Scientist: The target is a plasmid stabilization protein from Flavobacteriales: MGYKLQISEAADSDITHAIAYYEHIRKGLSIDFELCLEEGYADILRTPLGYQYRYEEVRVKFIRRFPFGIHYLVEGTDIYVLSVFHTSQNPKKWTNRLSSE
The starting binder is a nanobody, numbered sequentially along its chain: QVQLQESGGGLVQAGGSLRLSCAASERIFRRFSLGWFRQAPGREREFLAQITFKAGVTYYAESVKDRTTISRDNAKNTVYLEMNNLNADDTGIYFCAANQRTYLRGEEAYEYWGQGTQVTVSS
Where do they meet?

Colleague: On a mostly helical face of the target, where hydrophobic I15, I19, I31, L35, L37 and Y41 lie among acidic D12, E34, E38 and E39, with strand residues L5 and I7 alongside. The nanobody's CDR2 sits around target E38 and Y41, while its CDR3 reaches E34 and D12. All structures and outcomes here are model predictions, so experiments might show different effects on binding.

Scientist: Each round edits the reference, meaning the best design so far. What does T102S do in CDR3?

Colleague: The modelled interface improves, and this becomes the reference. Serine keeps threonine's backbone hydrogen bond to target E34, and the neighbouring binder residue R101 now packs against that glutamate. Dropping a methyl group may let the loop settle closer.

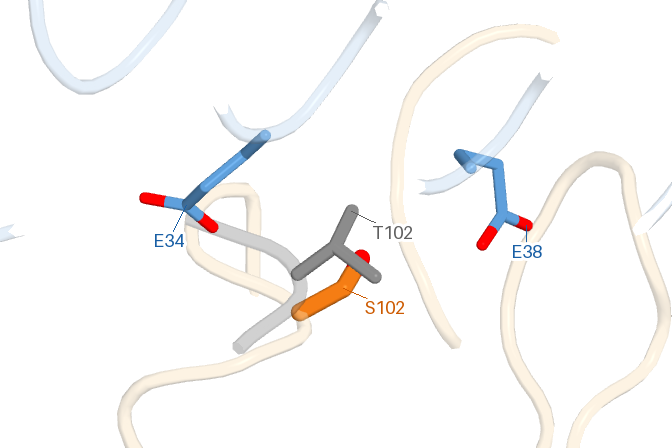
T102S with target E34 and E38; close-ups show the old side chain in gray, the new in orange and target residues in blue. Throughout, dashed lines are the polar contacts of just the one model drawn; the text goes by what most predictions agree on, which may be fewer bonds.

Scientist: And R101Y, next door?

Colleague: The modelled interface deteriorates sharply, so arginine stays. It forms a salt bridge with target E34, hydrogen-bonds to S30 and lies against I31. Tyrosine offers neither its charge nor its flexibility, which may be why no reliable binding pose emerges.

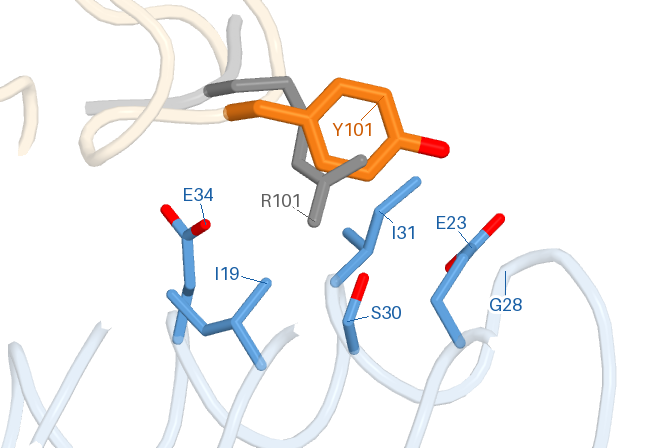
R101Y with target S30, I31 and E34.

Scientist: What about K54L/Y59F in CDR2?

Colleague: Together they improve the modelled interface, and both carry forward. Leucine keeps lysine's backbone hydrogen bond to target E38 and its packing on E38 and E39, but loses A42. Phenylalanine rests on target I7 as tyrosine did. Binder T52 gains packing against E38 while F53 loses it. More nonpolar side chains may suit these spots, but neither replacement can take the credit alone.

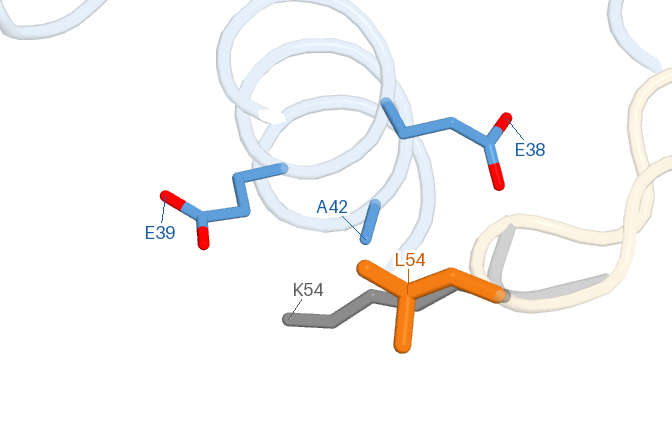
K54L with target E38, E39 and A42.

Scientist: Suppose that leucine changes again, with L54N.

Colleague: The modelled interface deteriorates, and leucine is retained. Asparagine preserves the contacts with target E38 but no longer reaches E39. A short, polar side chain probably covers the glutamates' carbon stems less well.

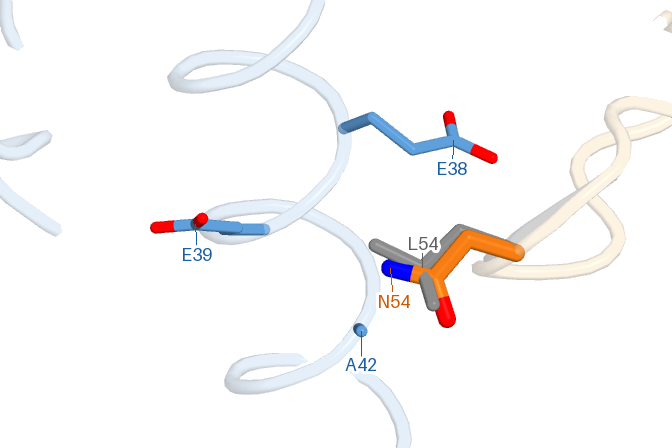
L54N with target E38, E39 and A42.

Scientist: Back in CDR3, how does R101I fare?

Colleague: It brings a large deterioration in the modelled interface and is dropped. Isoleucine packs on target I19 and I31, but the E34 salt bridge and S30 hydrogen bond disappear. Binder S102 and Y103 gain hydrogen bonds, while CDR2 loses contact with target L5, I7 and A42. Hydrophobic packing apparently cannot substitute for arginine's polar interactions.

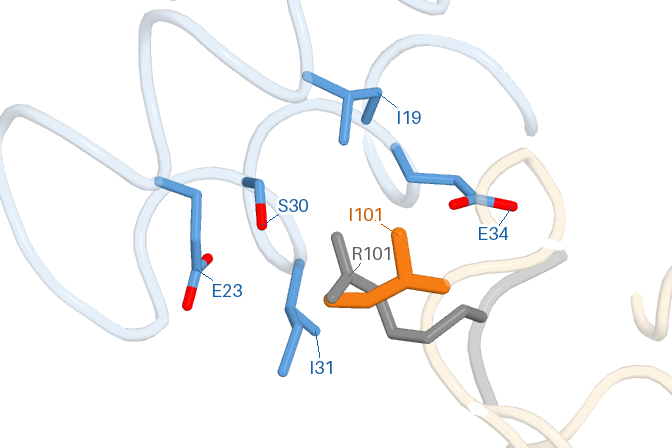
R101I with target I19, S30, I31 and E34.

Scientist: What comes of F59Y/Y103R?

Colleague: The reference stands, because the modelled interface deteriorates badly. Binder Y103 normally nestles among target I7, I15, L37 and Y41 and hydrogen-bonds to E34 and E38. Arginine instead makes a salt bridge with D12, hydrogen-bonds to T16 and touches I19, which binder L104 loses. The restored tyrosine at 59 only grazes target I7. Vacating the ring's site looks costly, though the two effects are not separated.

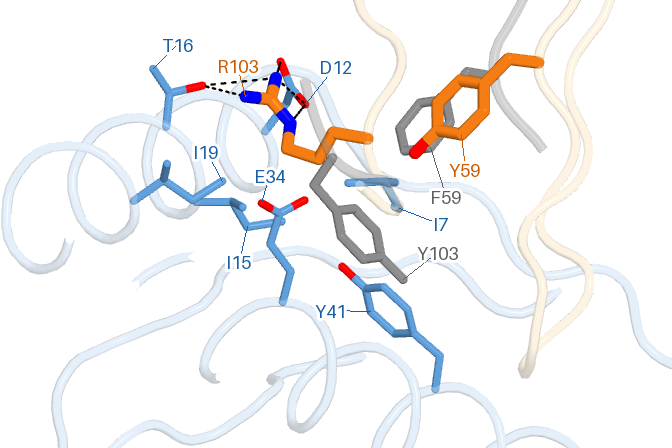
Y103R and F59Y with target I7, D12, T16, I19 and Y41.

Scientist: And the pair T52A/Y103K?

Colleague: The modelled interface deteriorates steeply, so neither is kept. Alanine lacks the hydroxyl with which binder T52 hydrogen-bonds to target E38. Lysine turns toward target D12 and T16, giving up tyrosine's contacts with L37, E38 and Y41, and CDR2 slips off L5 and I7. Either replacement could contribute.

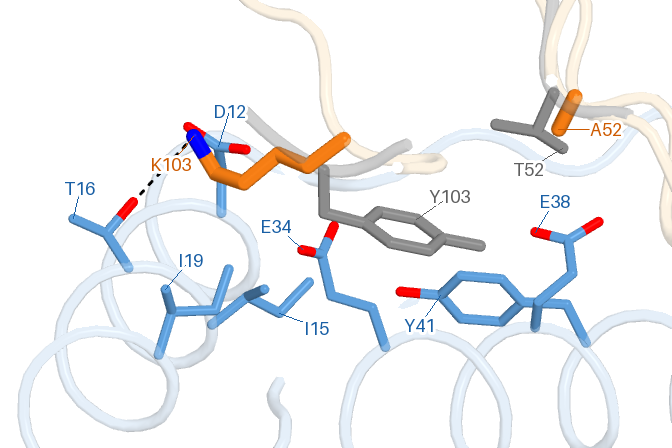
Y103K and T52A with target D12, T16, E38 and Y41.

Scientist: How about L54F in CDR2?

Colleague: The modelled interface is essentially unchanged, and leucine remains in the reference. Phenylalanine keeps the hold on target E38 and trades E39 for A42. Binder A55 gains packing on E38, while Y103 loses I7. The position seems to accept either large hydrophobic side chain.

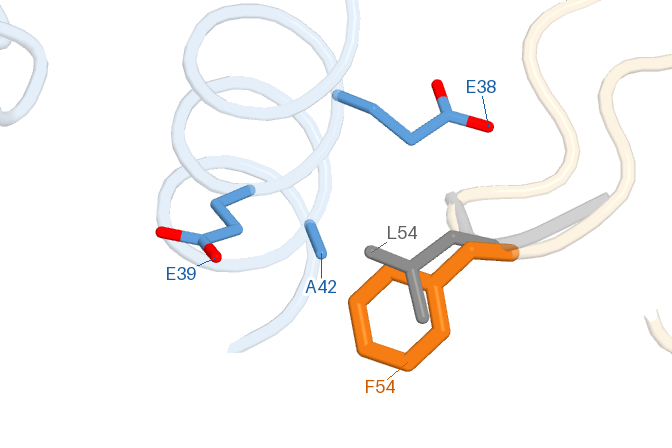
L54F with target E38, E39 and A42.

Scientist: What happens with L54G/Y103V?

Colleague: A severe deterioration of the modelled interface rules the pair out. There is no trustworthy pose from which to read new contacts. Glycine removes the side chain covering target E38 and E39, and valine has neither tyrosine's reach nor its hydroxyl, so both loops plausibly lose support.

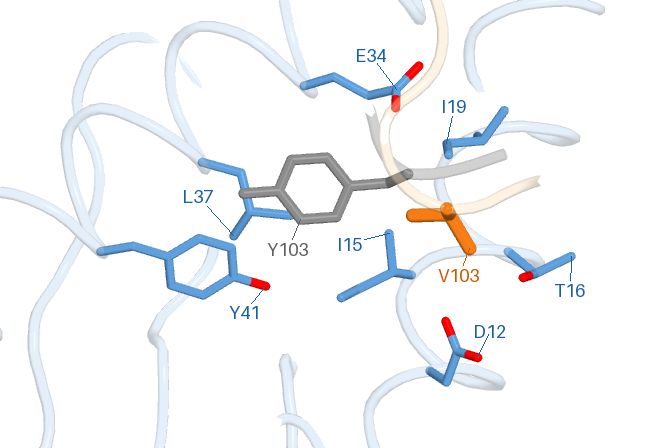
Y103V with target I15, E34, L37 and Y41.

Scientist: Take F53D/L104M, one replacement in each loop.

Colleague: Here the modelled interface deteriorates greatly, and both are discarded. Phenylalanine packs on target L35, whereas aspartate puts a negative charge near E38, probably repelling it. Methionine only brushes target I19, where leucine sat firmly. Binder Y103 also loses its backbone bond to E34. The cost cannot be assigned to one replacement.

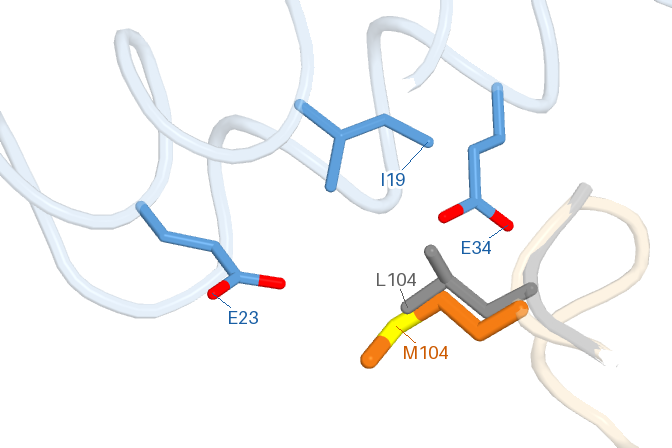
L104M with target I19, E23 and E34.

Scientist: What does A55K do in CDR2?

Colleague: It makes the modelled interface deteriorate drastically, so alanine stays. Alanine tucks against target Y41 and A42 while its backbone hydrogen-bonds to E38. With lysine, no dependable pose is found. The long side chain probably lacks room, despite the acidic residues nearby.

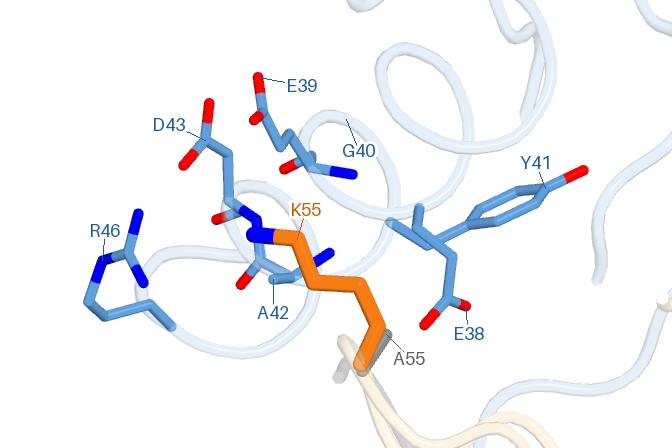
A55K laid onto the earlier design's pose, with target E38, Y41, A42 and D43.

Scientist: And A55P at the same position?

Colleague: The modelled interface again deteriorates sharply, leaving the reference as it is. No convincing pose emerges. Proline has no backbone NH to donate and constrains the loop, so it probably disrupts the hydrogen bond to target E38.

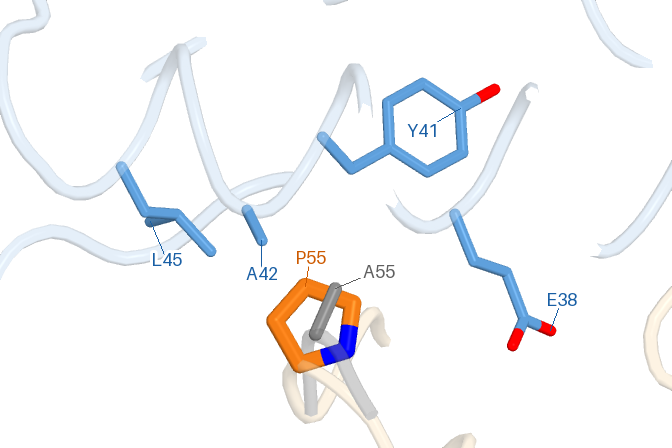
A55P with target E38, Y41, A42 and L45.

Scientist: What about Y103K on its own?

Colleague: Even alone, it causes a large deterioration of the modelled interface and is rejected. Lysine keeps the backbone bond to target E34 and engages D12, T16 and I19, but abandons I7, L37, E38 and Y41. Meanwhile binder R105 loses its D12 salt bridge and L104 its I19 contact. Lysine seems to take over its neighbours' partners while leaving tyrosine's place empty.

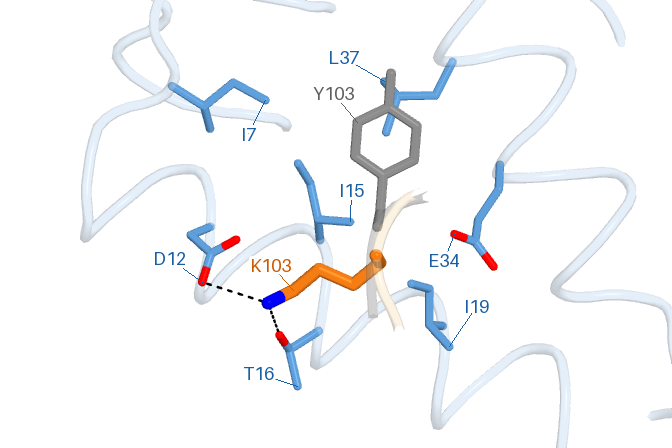
Y103K with target I7, D12, T16, I19 and L37.

Scientist: And L54G by itself?

Colleague: The modelled interface deteriorates heavily, so leucine holds its place. The backbone hydrogen bond to target E38 survives, but the packing on E38 and E39 vanishes. That bond alone appears insufficient, and glycine may also loosen the loop.

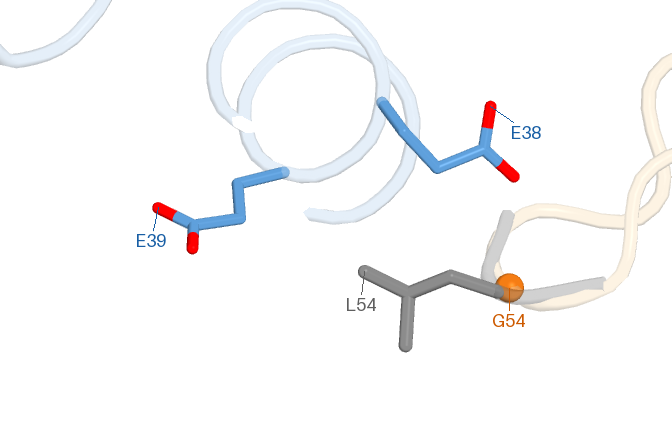
L54G with target E38 and E39.

Scientist: How does N99S in CDR3 turn out?

Colleague: This improves the modelled interface and gives a new reference. Neither asparagine nor serine touches the target consistently. Elsewhere, binder R31 in CDR1 gains packing on target L35, and binder F53 and S102 gain it on E38. The effect is presumably indirect, with the smaller residue letting the loops settle differently.

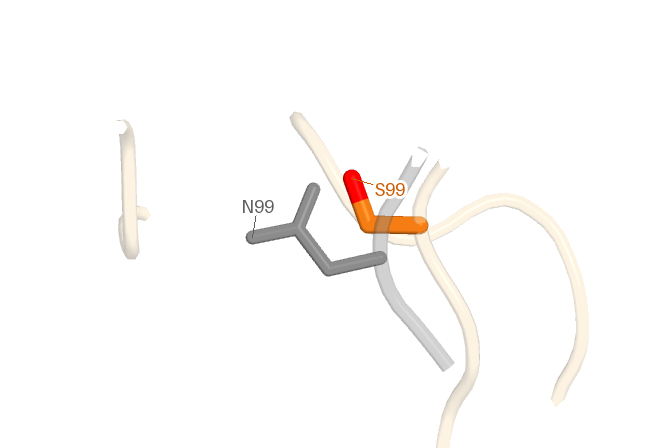
N99S, with no target residue close enough to be drawn.

Scientist: With that serine in place, what does L54T do?

Colleague: The modelled interface deteriorates by a wide margin, and threonine is not adopted. It keeps leucine's contacts with target E38 but misses E39, and the packing just gained by binder R31, F53 and S102 is lost. A short, branched side chain may support the loop poorly.

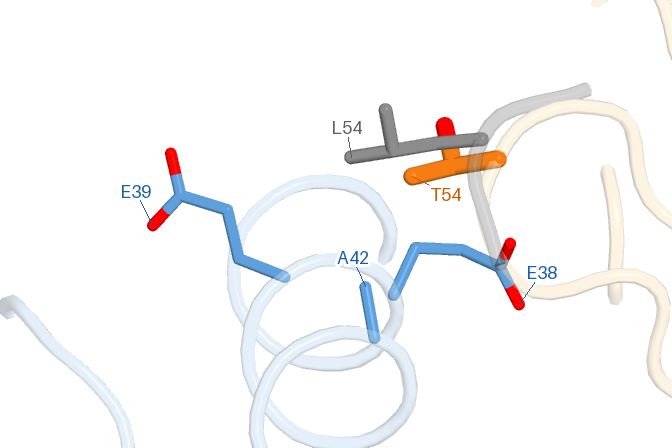
L54T with target E38, E39 and A42.

Scientist: And A55V?

Colleague: The modelled interface deteriorates, so alanine is kept. Valine retains alanine's contacts and adds target L45, but binder V57 loses target L5 and Y41, and F53 loses its packing on E38. The extra bulk seems to nudge CDR2 away, costing more than it gains.

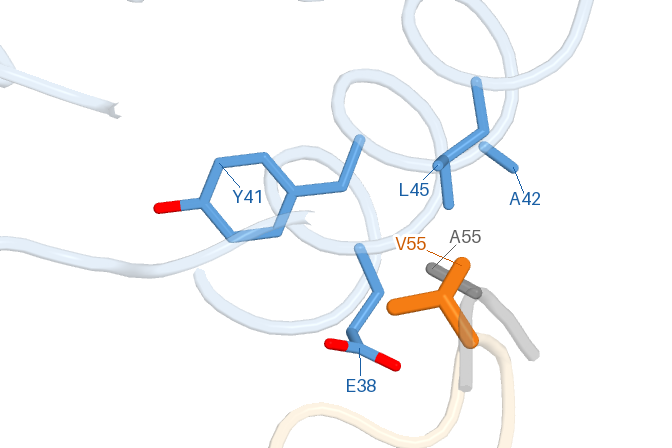
A55V with target E38, Y41, A42 and L45.

Scientist: Which design comes out best overall?

Colleague: The one carrying K54L/Y59F/N99S/T102S. Its modelled interface is greatly improved over the start and is predicted with confidence.
Its sequence is: QVQLQESGGGLVQAGGSLRLSCAASERIFRRFSLGWFRQAPGREREFLAQITFLAGVTFYAESVKDRTTISRDNAKNTVYLEMNNLNADDTGIYFCAASQRSYLRGEEAYEYWGQGTQVTVSS

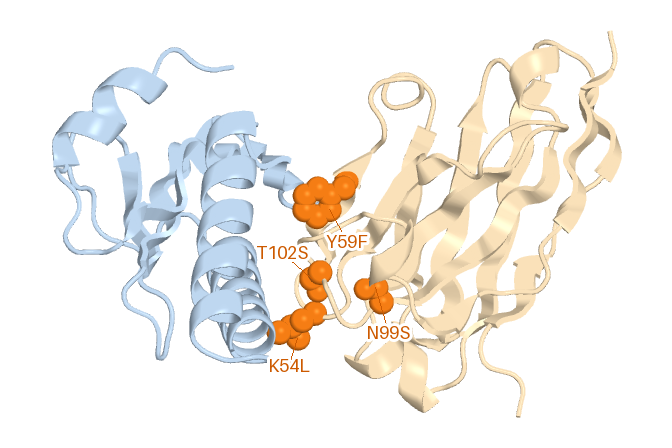
The whole final complex, with the target in pale blue, the binder in pale orange and side chains that differ from the start as orange spheres.

Scientist: So what does this target want from a binder?

Colleague: The predictions favor hydrogen bonds to target E34 and E38, surrounded by close packing. In the binder's CDR3, that means arginine at 101 to pair with E34, and tyrosine at 103 to lie among target I15, L37 and Y41 while bonding to both glutamates. Serine is preferred at 99 and 102. Binder L104 and R105 cover target I19 and D12, though neither is varied alone.

In CDR2, they favor a large hydrophobic residue at 54, leucine or phenylalanine, and a small alanine at 55, both with backbones bonded to target E38. Binder T52, F53, V57 and F59 complete that surface, with their individual importance less certain.

The predictions argue against short side chains or glycine at 54, bulk or proline at 55, and losing the arginine at 101. A negative charge at 53 is suspect too. Acidic as this site is, they also disfavor trading the binder's well-seated Y103 for a positive charge, even when it makes a new salt bridge.